Researcher: The surface in question is on a chlorophyllase from Setaria: an exposed strand edge, the long loop leading into it and a hydrophobic helix face alongside. A 63-residue minibinder covers it.

Target: MEARRLEVSAQLLSVGAGRVVEVPLGYGRTKTSLKISGLIGIDPVAGQDKSSQVSPKILTYERSSLDIAMPVLVIGTGLSEQKRHELLPGSACAPKDVNHREFYRECKPPCYHFVTRDYGHLDMLDDEYAAALFRYFCKEGKNCKEIMRRSVAGIMVAFLKAVLSGEDGDLRVIVKDPGLAPAKLNPVEYRLA

Starting binder: MSITAKVPSDDPDKEYYLEIYIDEDGDVVIELRDEDGNEVEVDNAIAILRSPNGSPWILIISR

This is the structural model for those sequences.
Amino acid sequence: MEARRLEVSAQLLSVGAGRVVEVPLGYGRTKTSLKISGLIGIDPVAGQDKSSQVSPKILTYERSSLDIAMPVLVIGTGLSEQKRHELLPGSACAPKDVNHREFYRECKPPCYHFVTRDYGHLDMLDDEYAAALFRYFCKEGKNCKEIMRRSVAGIMVAFLKAVLSGEDGDLRVIVKDPGLAPAKLNPVEYRLA
Amino acid sequence: MSITAKVPSDDPDKEYYLEIYIDEDGDVVIELRDEDGNEVEVDNAIAILRSPNGSPWILIISR
Repeated sequence: MEARRLEVSAQLLSVGAGRVVEVPLGYGRTKTSLKISGLIGIDPVAGQDKSSQVSPKILTYERSSLDIAMPVLVIGTGLSEQKRHELLPGSACAPKDVNHREFYRECKPPCYHFVTRDYGHLDMLDDEYAAALFRYFCKEGKNCKEIMRRSVAGIMVAFLKAVLSGEDGDLRVIVKDPGLAPAKLNPVEYRLA
Repeated sequence: MSITAKVPSDDPDKEYYLEIYIDEDGDVVIELRDEDGNEVEVDNAIAILRSPNGSPWILIISR
């Protein structure tokens, strides 16, 4: 079974104006004729800090609070909560308490969380997105990015197999032995129930 | 507020659009439509939702 790629154009997110492109998961009741079978978050960020989330405010800081009725995979980066330079004003590109760790914590089972330990917020994006963002302030990994991208792609394929085909063998293998990934994964965590 | 994205179709003469919006009741609506506004179905697909300044979320759509 082969998944088709959908390409989505989003409204421009302006920091001061507060329009968010994120699918409004847990925002309200969902009405669709489409079967949404799973969700993947790539280093998600909800704002500058707990009190300055972008609208709509999704994170509530209660475990398993997101009303998402499907499996969720959260991919994180280990360096994204660090500032590029410790003395610079402002926040990291994926600040503590509003990043992938809290998104995973608030997911309901089944949910998975894989963190590429030695990589930063923008290291997964291709060059066209890197050029369009305020990346001067994001901590970057020093290791080969292709190794990380290959590792994440493998995790995503394993998740797709589980969600679309019910074949979760690859996913179970990598959660039990994260050292099989070319990039260092830490943490690797999941909740099935 | 709404999000609209082009979706590849099996017919090169047709374009499909994924729309995500919040209706008057506050519910999230997700629809896949052709250029005439008719709802359409697809096989397994992914939708990549991203902003110029944000990291993507990926929806997995199945039959």

Modeller: Every structure and outcome here is a computed prediction, with no experimental check. The starting binder is our running best, and a design replaces it only by doing better.

Researcher: Take p.Leu59Ile with p.Arg63Ile. Binder Leu59 rests on target Ile36, and Arg63 grazes target Lys35. Would you expect the pair to destabilise the complex?

Modeller: Yes, it is likely much less stable, and no reliable pose emerges. Isoleucine branches nearer the backbone and may fit poorly against target Ile36, while position 63 trades an exposed charge for a hydrophobic group. Either could be responsible.

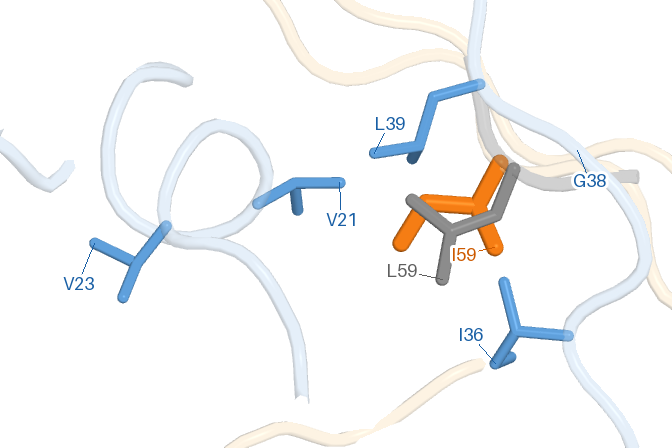
Substitution p.Leu59Ile near target Ile36 and Leu39, with the old side chain gray, the new one orange and target residues blue. Each close-up shows one of several predicted models, with close polar atoms joined by dashes; the text counts only contacts that most of the models share.

Researcher: Assume p.Val29Ser and p.Ile46Trp are introduced. Binder Val29 touches target Lys31, while Ile46 lies against target Arg5 and makes backbone hydrogen bonds with Arg4 and Leu6. Is binding predicted to drop?

Modeller: Yes, it is predicted to drop, leaving the binder's placement uncertain. Serine is less suited to a strand than valine, and tryptophan may be too bulky beside the target's N-terminal segment.

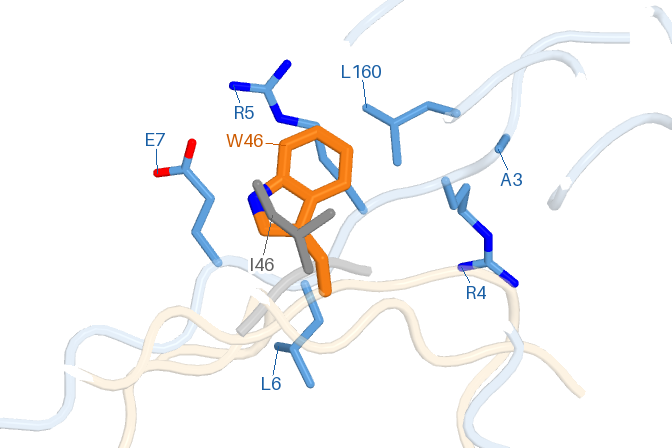
Substitution p.Ile46Trp near target Arg4, Arg5 and Leu6.

Researcher: Binder Lys6 brushes target Glu7. Ser62 pairs with the backbone of target Lys35 and hydrogen-bonds to Ser37. In the model, do p.Lys6His and p.Ser62Trp tighten or loosen the complex?

Modeller: They loosen the modelled complex, and no dependable pose remains. Tryptophan cannot reproduce serine's small hydroxyl, so it may disrupt that end of the strand pairing, though the histidine could contribute.

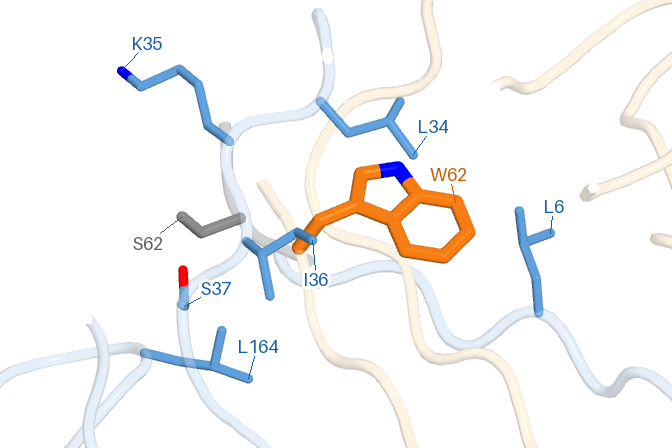
Substitution p.Ser62Trp near target Lys35, Ser37 and Leu164.

Researcher: Binder Ala47 just reaches target Leu6 and Val8. Ile60 pairs with the backbone of target Ser37 and Gly38 and nestles against Ile40, Phe159, Leu160, Val163 and Leu164. Claim: a design with p.Ala47Phe and p.Ile60Ser binds about as well as the running best. True or false?

Modeller: False; predicted binding is far worse, with no trustworthy pose. Serine probably leaves that hydrophobic patch poorly covered, but the phenylalanine might also crowd its neighbours.

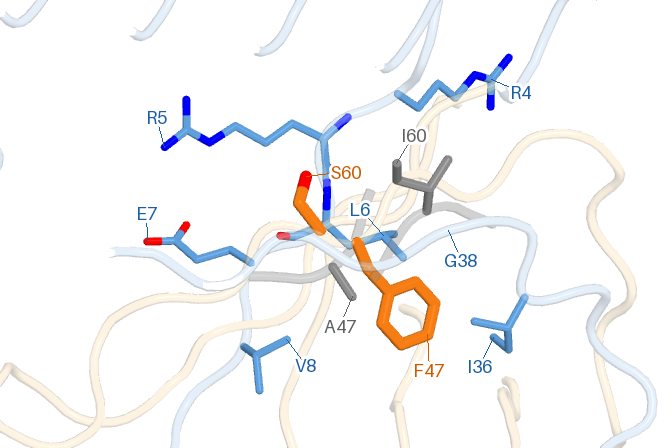
Substitutions p.Ile60Ser and p.Ala47Phe, overlaid on the earlier pose, near target Leu6, Val8, Ile36 and Gly38.

Researcher: Binder Tyr17 has no consistent contact with the target. Would you expect p.Tyr17Trp to destabilise the complex?

Modeller: No, the complex is likely stabilised, and this becomes the running best. Trp17 makes no consistent contact either, and binder Ala5, Val7 and Asn44 lose interactions with target Val8, Leu6 and Arg4, respectively. The contacts don't explain the gain, though an effect on the binder's own fold is possible.

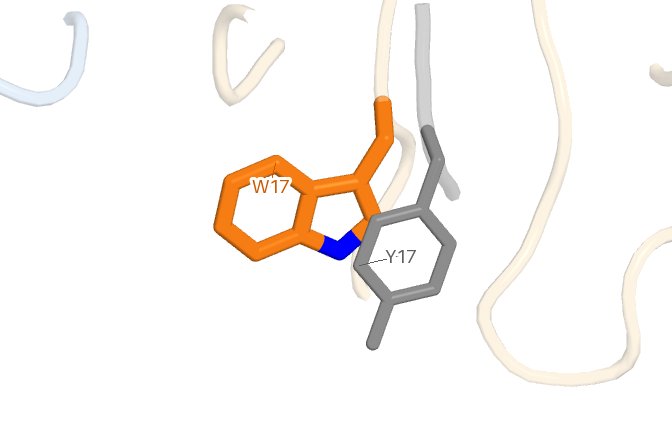
Substitution p.Tyr17Trp, with no target residue near enough to draw.

Researcher: Assume p.Pro52Ser and p.Ile58Val are added. Binder Pro52 has no stable target contact in the running best, while Ile58 meets target Ile40 through both backbone and side chain. Is binding predicted to drop?

Modeller: Yes, predicted binding falls. Val58 keeps both interactions and Ser52 finds no regular partner, so the contacts offer no explanation. Losing proline may make the binder's loop more flexible.

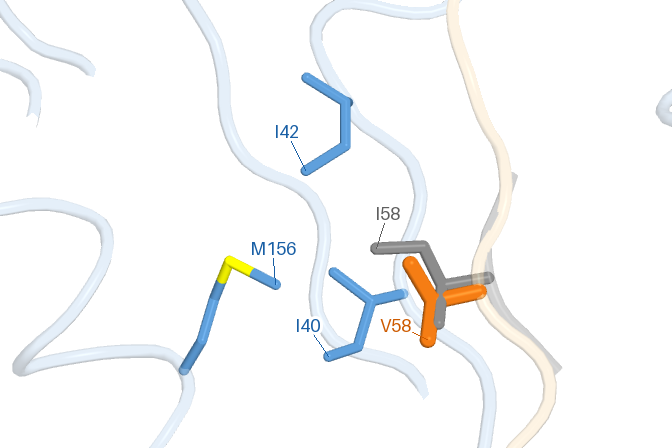
Substitution p.Ile58Val near target Ile40, Ile42 and Met156.

Researcher: Binder Ile22 leans on target Tyr27, and Ser62 bonds to target Lys35 and Ser37. Do p.Ile22Leu and p.Ser62Met tighten or loosen the modelled complex?

Modeller: They loosen it greatly, and the model cannot place the binder with confidence. Like tryptophan, methionine replaces the hydroxyl at 62 with something larger, which suggests a shared cause. Leucine may also sit differently against target Tyr27.

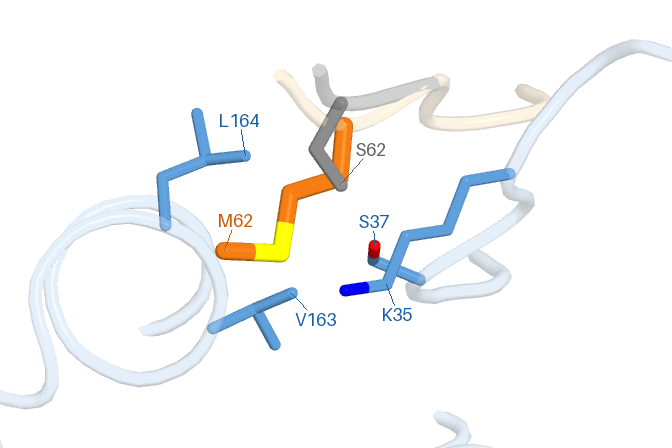
Substitution p.Ser62Met near target Lys35, Ser37, Val163 and Leu164.

Researcher: Binder Ala45 skims target Leu6, and Ser55 hydrogen-bonds to target His121 and the backbone of Asp43. Claim: p.Ala45Gly with p.Ser55Leu leaves binding about equal. True or false?

Modeller: False; the design is predicted to bind far worse and has no reliable pose. Leucine's side chain cannot hydrogen-bond in this polar spot, and glycine may make the binder's strand less stable.

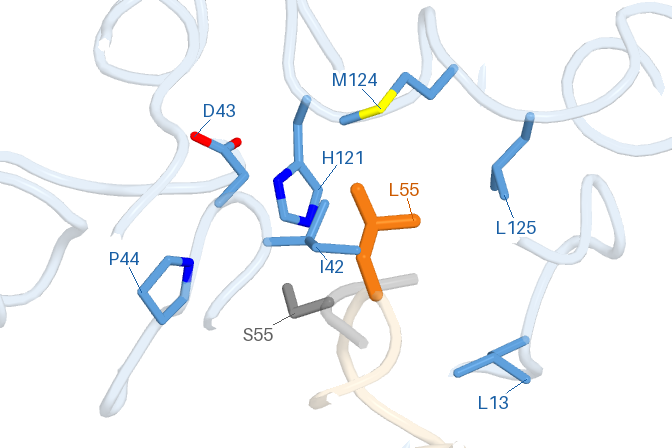
Substitution p.Ser55Leu near target Ile42, Asp43 and His121.

Researcher: Binder Ala5 now has no lasting target contact, and Arg63 only grazes target Lys35. Would you expect p.Ala5Lys with p.Arg63Asn to destabilise the complex?

Modeller: Yes, it is likely strongly destabilised, with the pose left unresolved. Such sparse contacts don't account for that. Lysine may be hard to accommodate in the binder's fold, or Arg63 may matter more than it appears to.

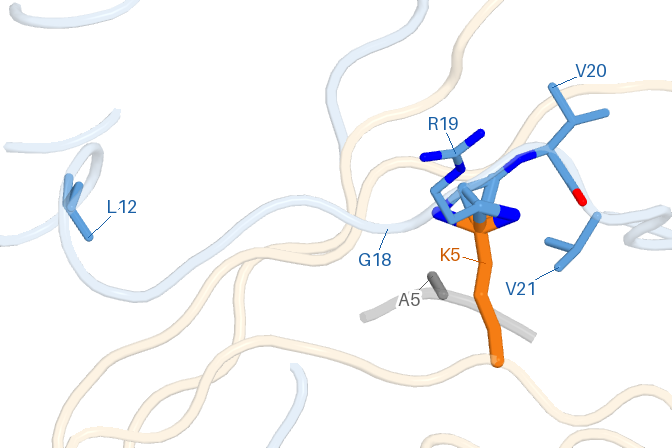
Substitution p.Ala5Lys near target Arg19, Val20 and Val21.

Researcher: Assume p.Asn53His and p.Ile61Val go in. Binder Asn53 lightly touches target Val45, His121 and Phe134, and Ile61 lightly touches target Leu34 and Lys35. Is binding predicted to drop?

Modeller: Yes, a drop is predicted. Val61 settles against target Leu34, but His53 holds no consistent contact. The binder shifts, and its Val28 and Ile30 lose backbone bonds to target Arg29 and Lys31. New packing by binder Ile30 and Ile46 apparently does not compensate.

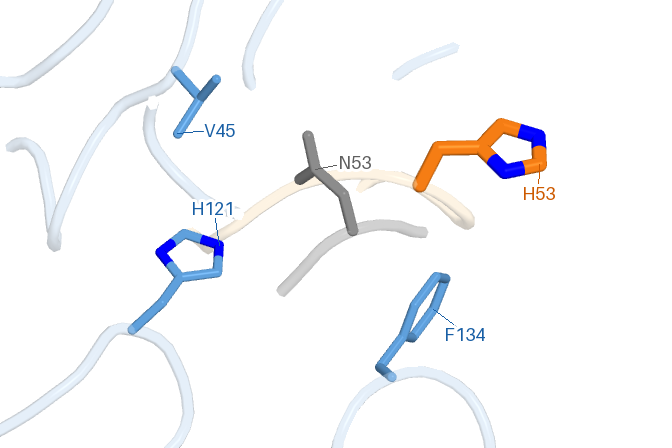
Substitution p.Asn53His near target Val45, His121 and Phe134.

Researcher: Binder Asn44 sits against target Leu164, and Arg50 just reaches target Leu12. In the model, do p.Asn44Gln and p.Arg50Pro tighten or loosen the complex?

Modeller: They tighten the modelled complex, and both join Trp17 in the running best. The pose moves, with Gln44 still on target Leu164 and Pro50 against target Leu12 and Val15. Proline may suit those nonpolar neighbours and stiffen the loop, but neither substitution can be credited alone.

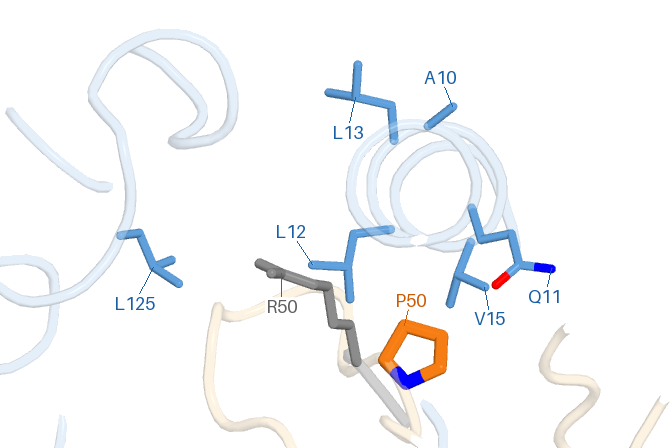
Substitution p.Arg50Pro near target Leu12, Leu13 and Val15.

Researcher: Binder Ile60 still pairs with the target strand and contacts Gly38, Ile40, Phe159, Leu160 and Leu164. Claim: the p.Ile60Gln design and the running best bind about equally. True or false?

Modeller: False; predicted binding is far worse, and no credible pose is found. Here the substitution stands alone. Glutamine is long enough to reach the patch, but burying its amide among hydrophobic residues is probably costly. The serine design fits the same preference for a nonpolar side chain.

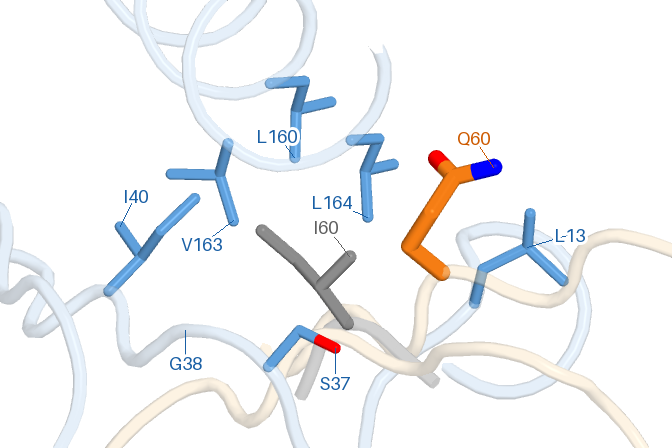
Substitution p.Ile60Gln near target Ile40, Leu160, Val163 and Leu164.

Researcher: Binder Val28 touches target Pro24 and makes backbone hydrogen bonds with Arg29 and Lys31. Would you expect p.Val28Ile to destabilise the complex?

Modeller: Yes, it is likely destabilised. Ile28 keeps those bonds but rests on target Thr30 instead of Pro24. As the binder shifts, its Ile30 moves from target Thr30 to Leu34 and Lys35 and loses its backbone bond to Lys31. One extra methylene group seems enough to disturb the fit along this loop.

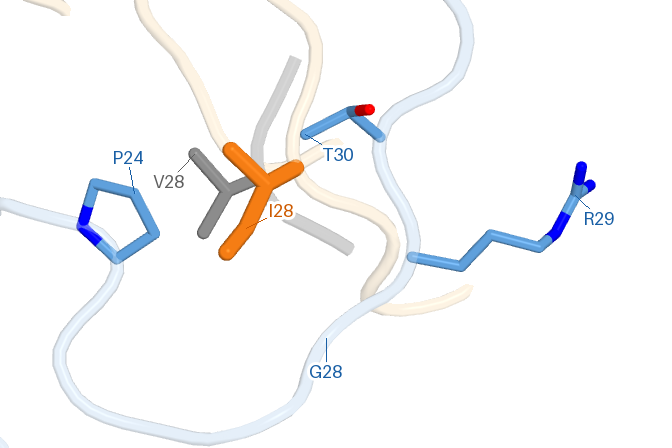
Substitution p.Val28Ile, with the old binder overlaid on the new pose, near target Pro24, Gly28, Arg29 and Thr30.

Researcher: Assume p.Ser55Asn and p.Ile58Val are introduced. Binder Ser55 hydrogen-bonds to target His121 and the Asp43 backbone, and Ile58 pairs with and lies against target Ile40. Is binding predicted to drop?

Modeller: No, it is predicted to rise, and both are carried into the running best. Asn55 bonds to target His121, including its backbone, and touches Ile42, while Val58 keeps its hold on target Ile40. Binder Asn53 also gains packing on target His121, and Ile46 on target Leu160. The amide plausibly supplies reach along with the hydrogen bonding that leucine lacked. Val58 has now appeared in both a gain and a loss, so its own effect is unclear.

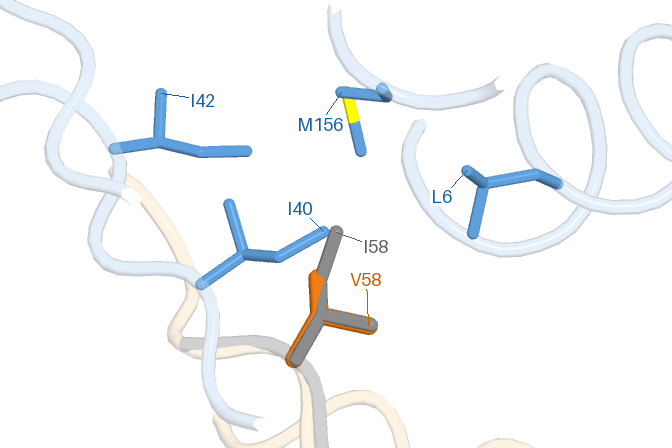
Substitution p.Ile58Val near target Leu6, Ile40, Ile42 and Met156.

Researcher: Binder Glu19 has no regular target contact. Asn53 lies against target Val45 and His121, with a backbone hydrogen bond to the latter. Do p.Glu19His and p.Asn53Asp tighten or loosen the modelled complex?

Modeller: The modelled complex loosens. His19 stays out of steady contact, and Asp53 keeps the hydrogen bond but loses the packing. The pose shifts, taking binder Ile22 off target Pro24 and Pro56. Histidine at 53 also lost contact, so a compact, neutral amide may fit best, although both designs carry another substitution.

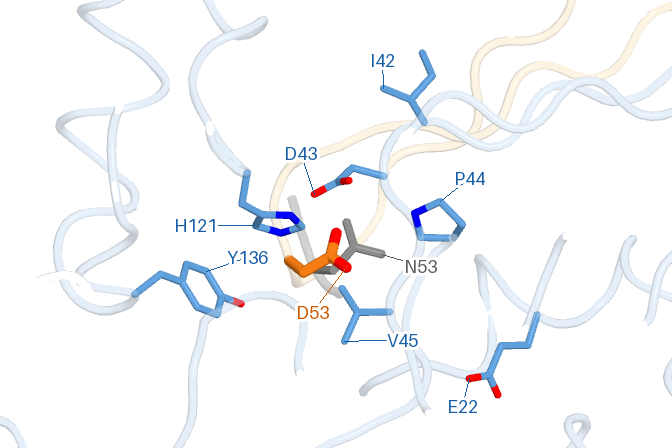
Substitution p.Asn53Asp near target Asp43, Val45 and His121.

Researcher: Binder Ile61 rests on target Leu34, and Ser62 bonds to target Ser37 and the Lys35 backbone. Claim: p.Ile61Leu with p.Ser62Asn leaves binding about equal. True or false?

Modeller: False; the design is predicted to bind far worse. Leu61 adds contact with target Ile36. Asn62 keeps the backbone bond and reaches target Leu164, but loses the Ser37 bond. The binder moves, and its Met1, Ile3 and Ile20 leave target Val21, Val23 and Pro24, respectively. Polarity alone may not be enough at 62, since asparagine fares badly like tryptophan and methionine, though none of them appears on its own.

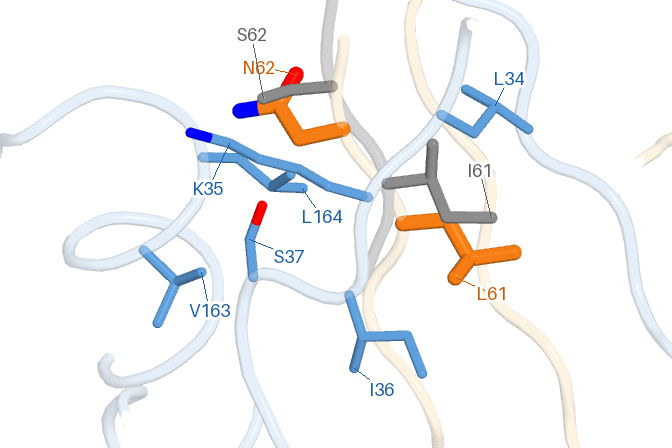
Substitutions p.Ser62Asn and p.Ile61Leu near target Leu34, Lys35, Ile36, Ser37 and Leu164.

Researcher: Which design is best overall?

Modeller: The one carrying p.Tyr17Trp, p.Asn44Gln, p.Arg50Pro, p.Ser55Asn and p.Ile58Val. It is predicted to bind far better than the starting binder, and its interface is modelled with confidence.

Final binder: MSITAKVPSDDPDKEYWLEIYIDEDGDVVIELRDEDGNEVEVDQAIAILPSPNGNPWVLIISR

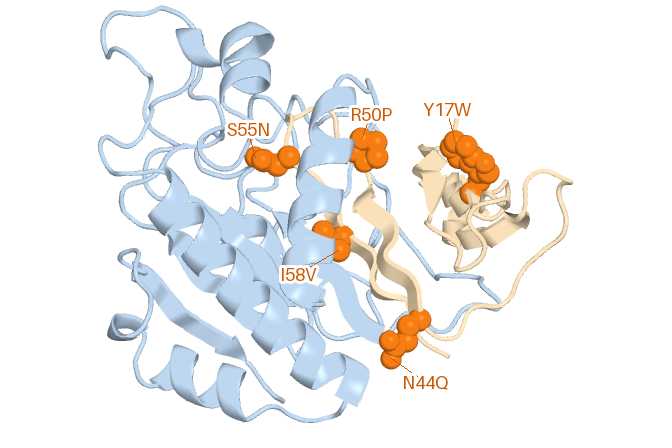
The whole final complex, with the target pale blue, the binder pale orange and side chains that differ from the start as orange spheres.

Researcher: What does this target want from a binder?

Modeller: The predictions favor a strand, binder residues 56 to 62, paired with the target backbone from Lys35 to Ile42. The clearest need is a hydrophobic side chain at binder position 60, where isoleucine covers target Ile40, Phe159, Leu160, Val163 and Leu164. Binder Trp57 spreads over target Val23, Leu39, Pro44 and Phe103, while Val58, Leu59 and Ile61 add aliphatic packing.

Binder Val28 and Ile30 form another anchor on the target loop around Arg29 to Lys31, with valine preferred to isoleucine at 28. Nearby, binder Asp23 and Asp27 make salt bridges with target Lys31 and Arg29.

With less certainty, because the substitutions come in pairs, the predictions favor neutral amides at binder 53 and 55 beside target His121, and a small hydroxyl at binder 62 for target Ser37. Trp17, Gln44 and Pro50 come from improved designs, but final contacts don't explain their value. The predictions argue against polar residues at 60, extra bulk at 28 or 62, a side chain unable to hydrogen-bond at 55, and new packing that costs backbone pairing.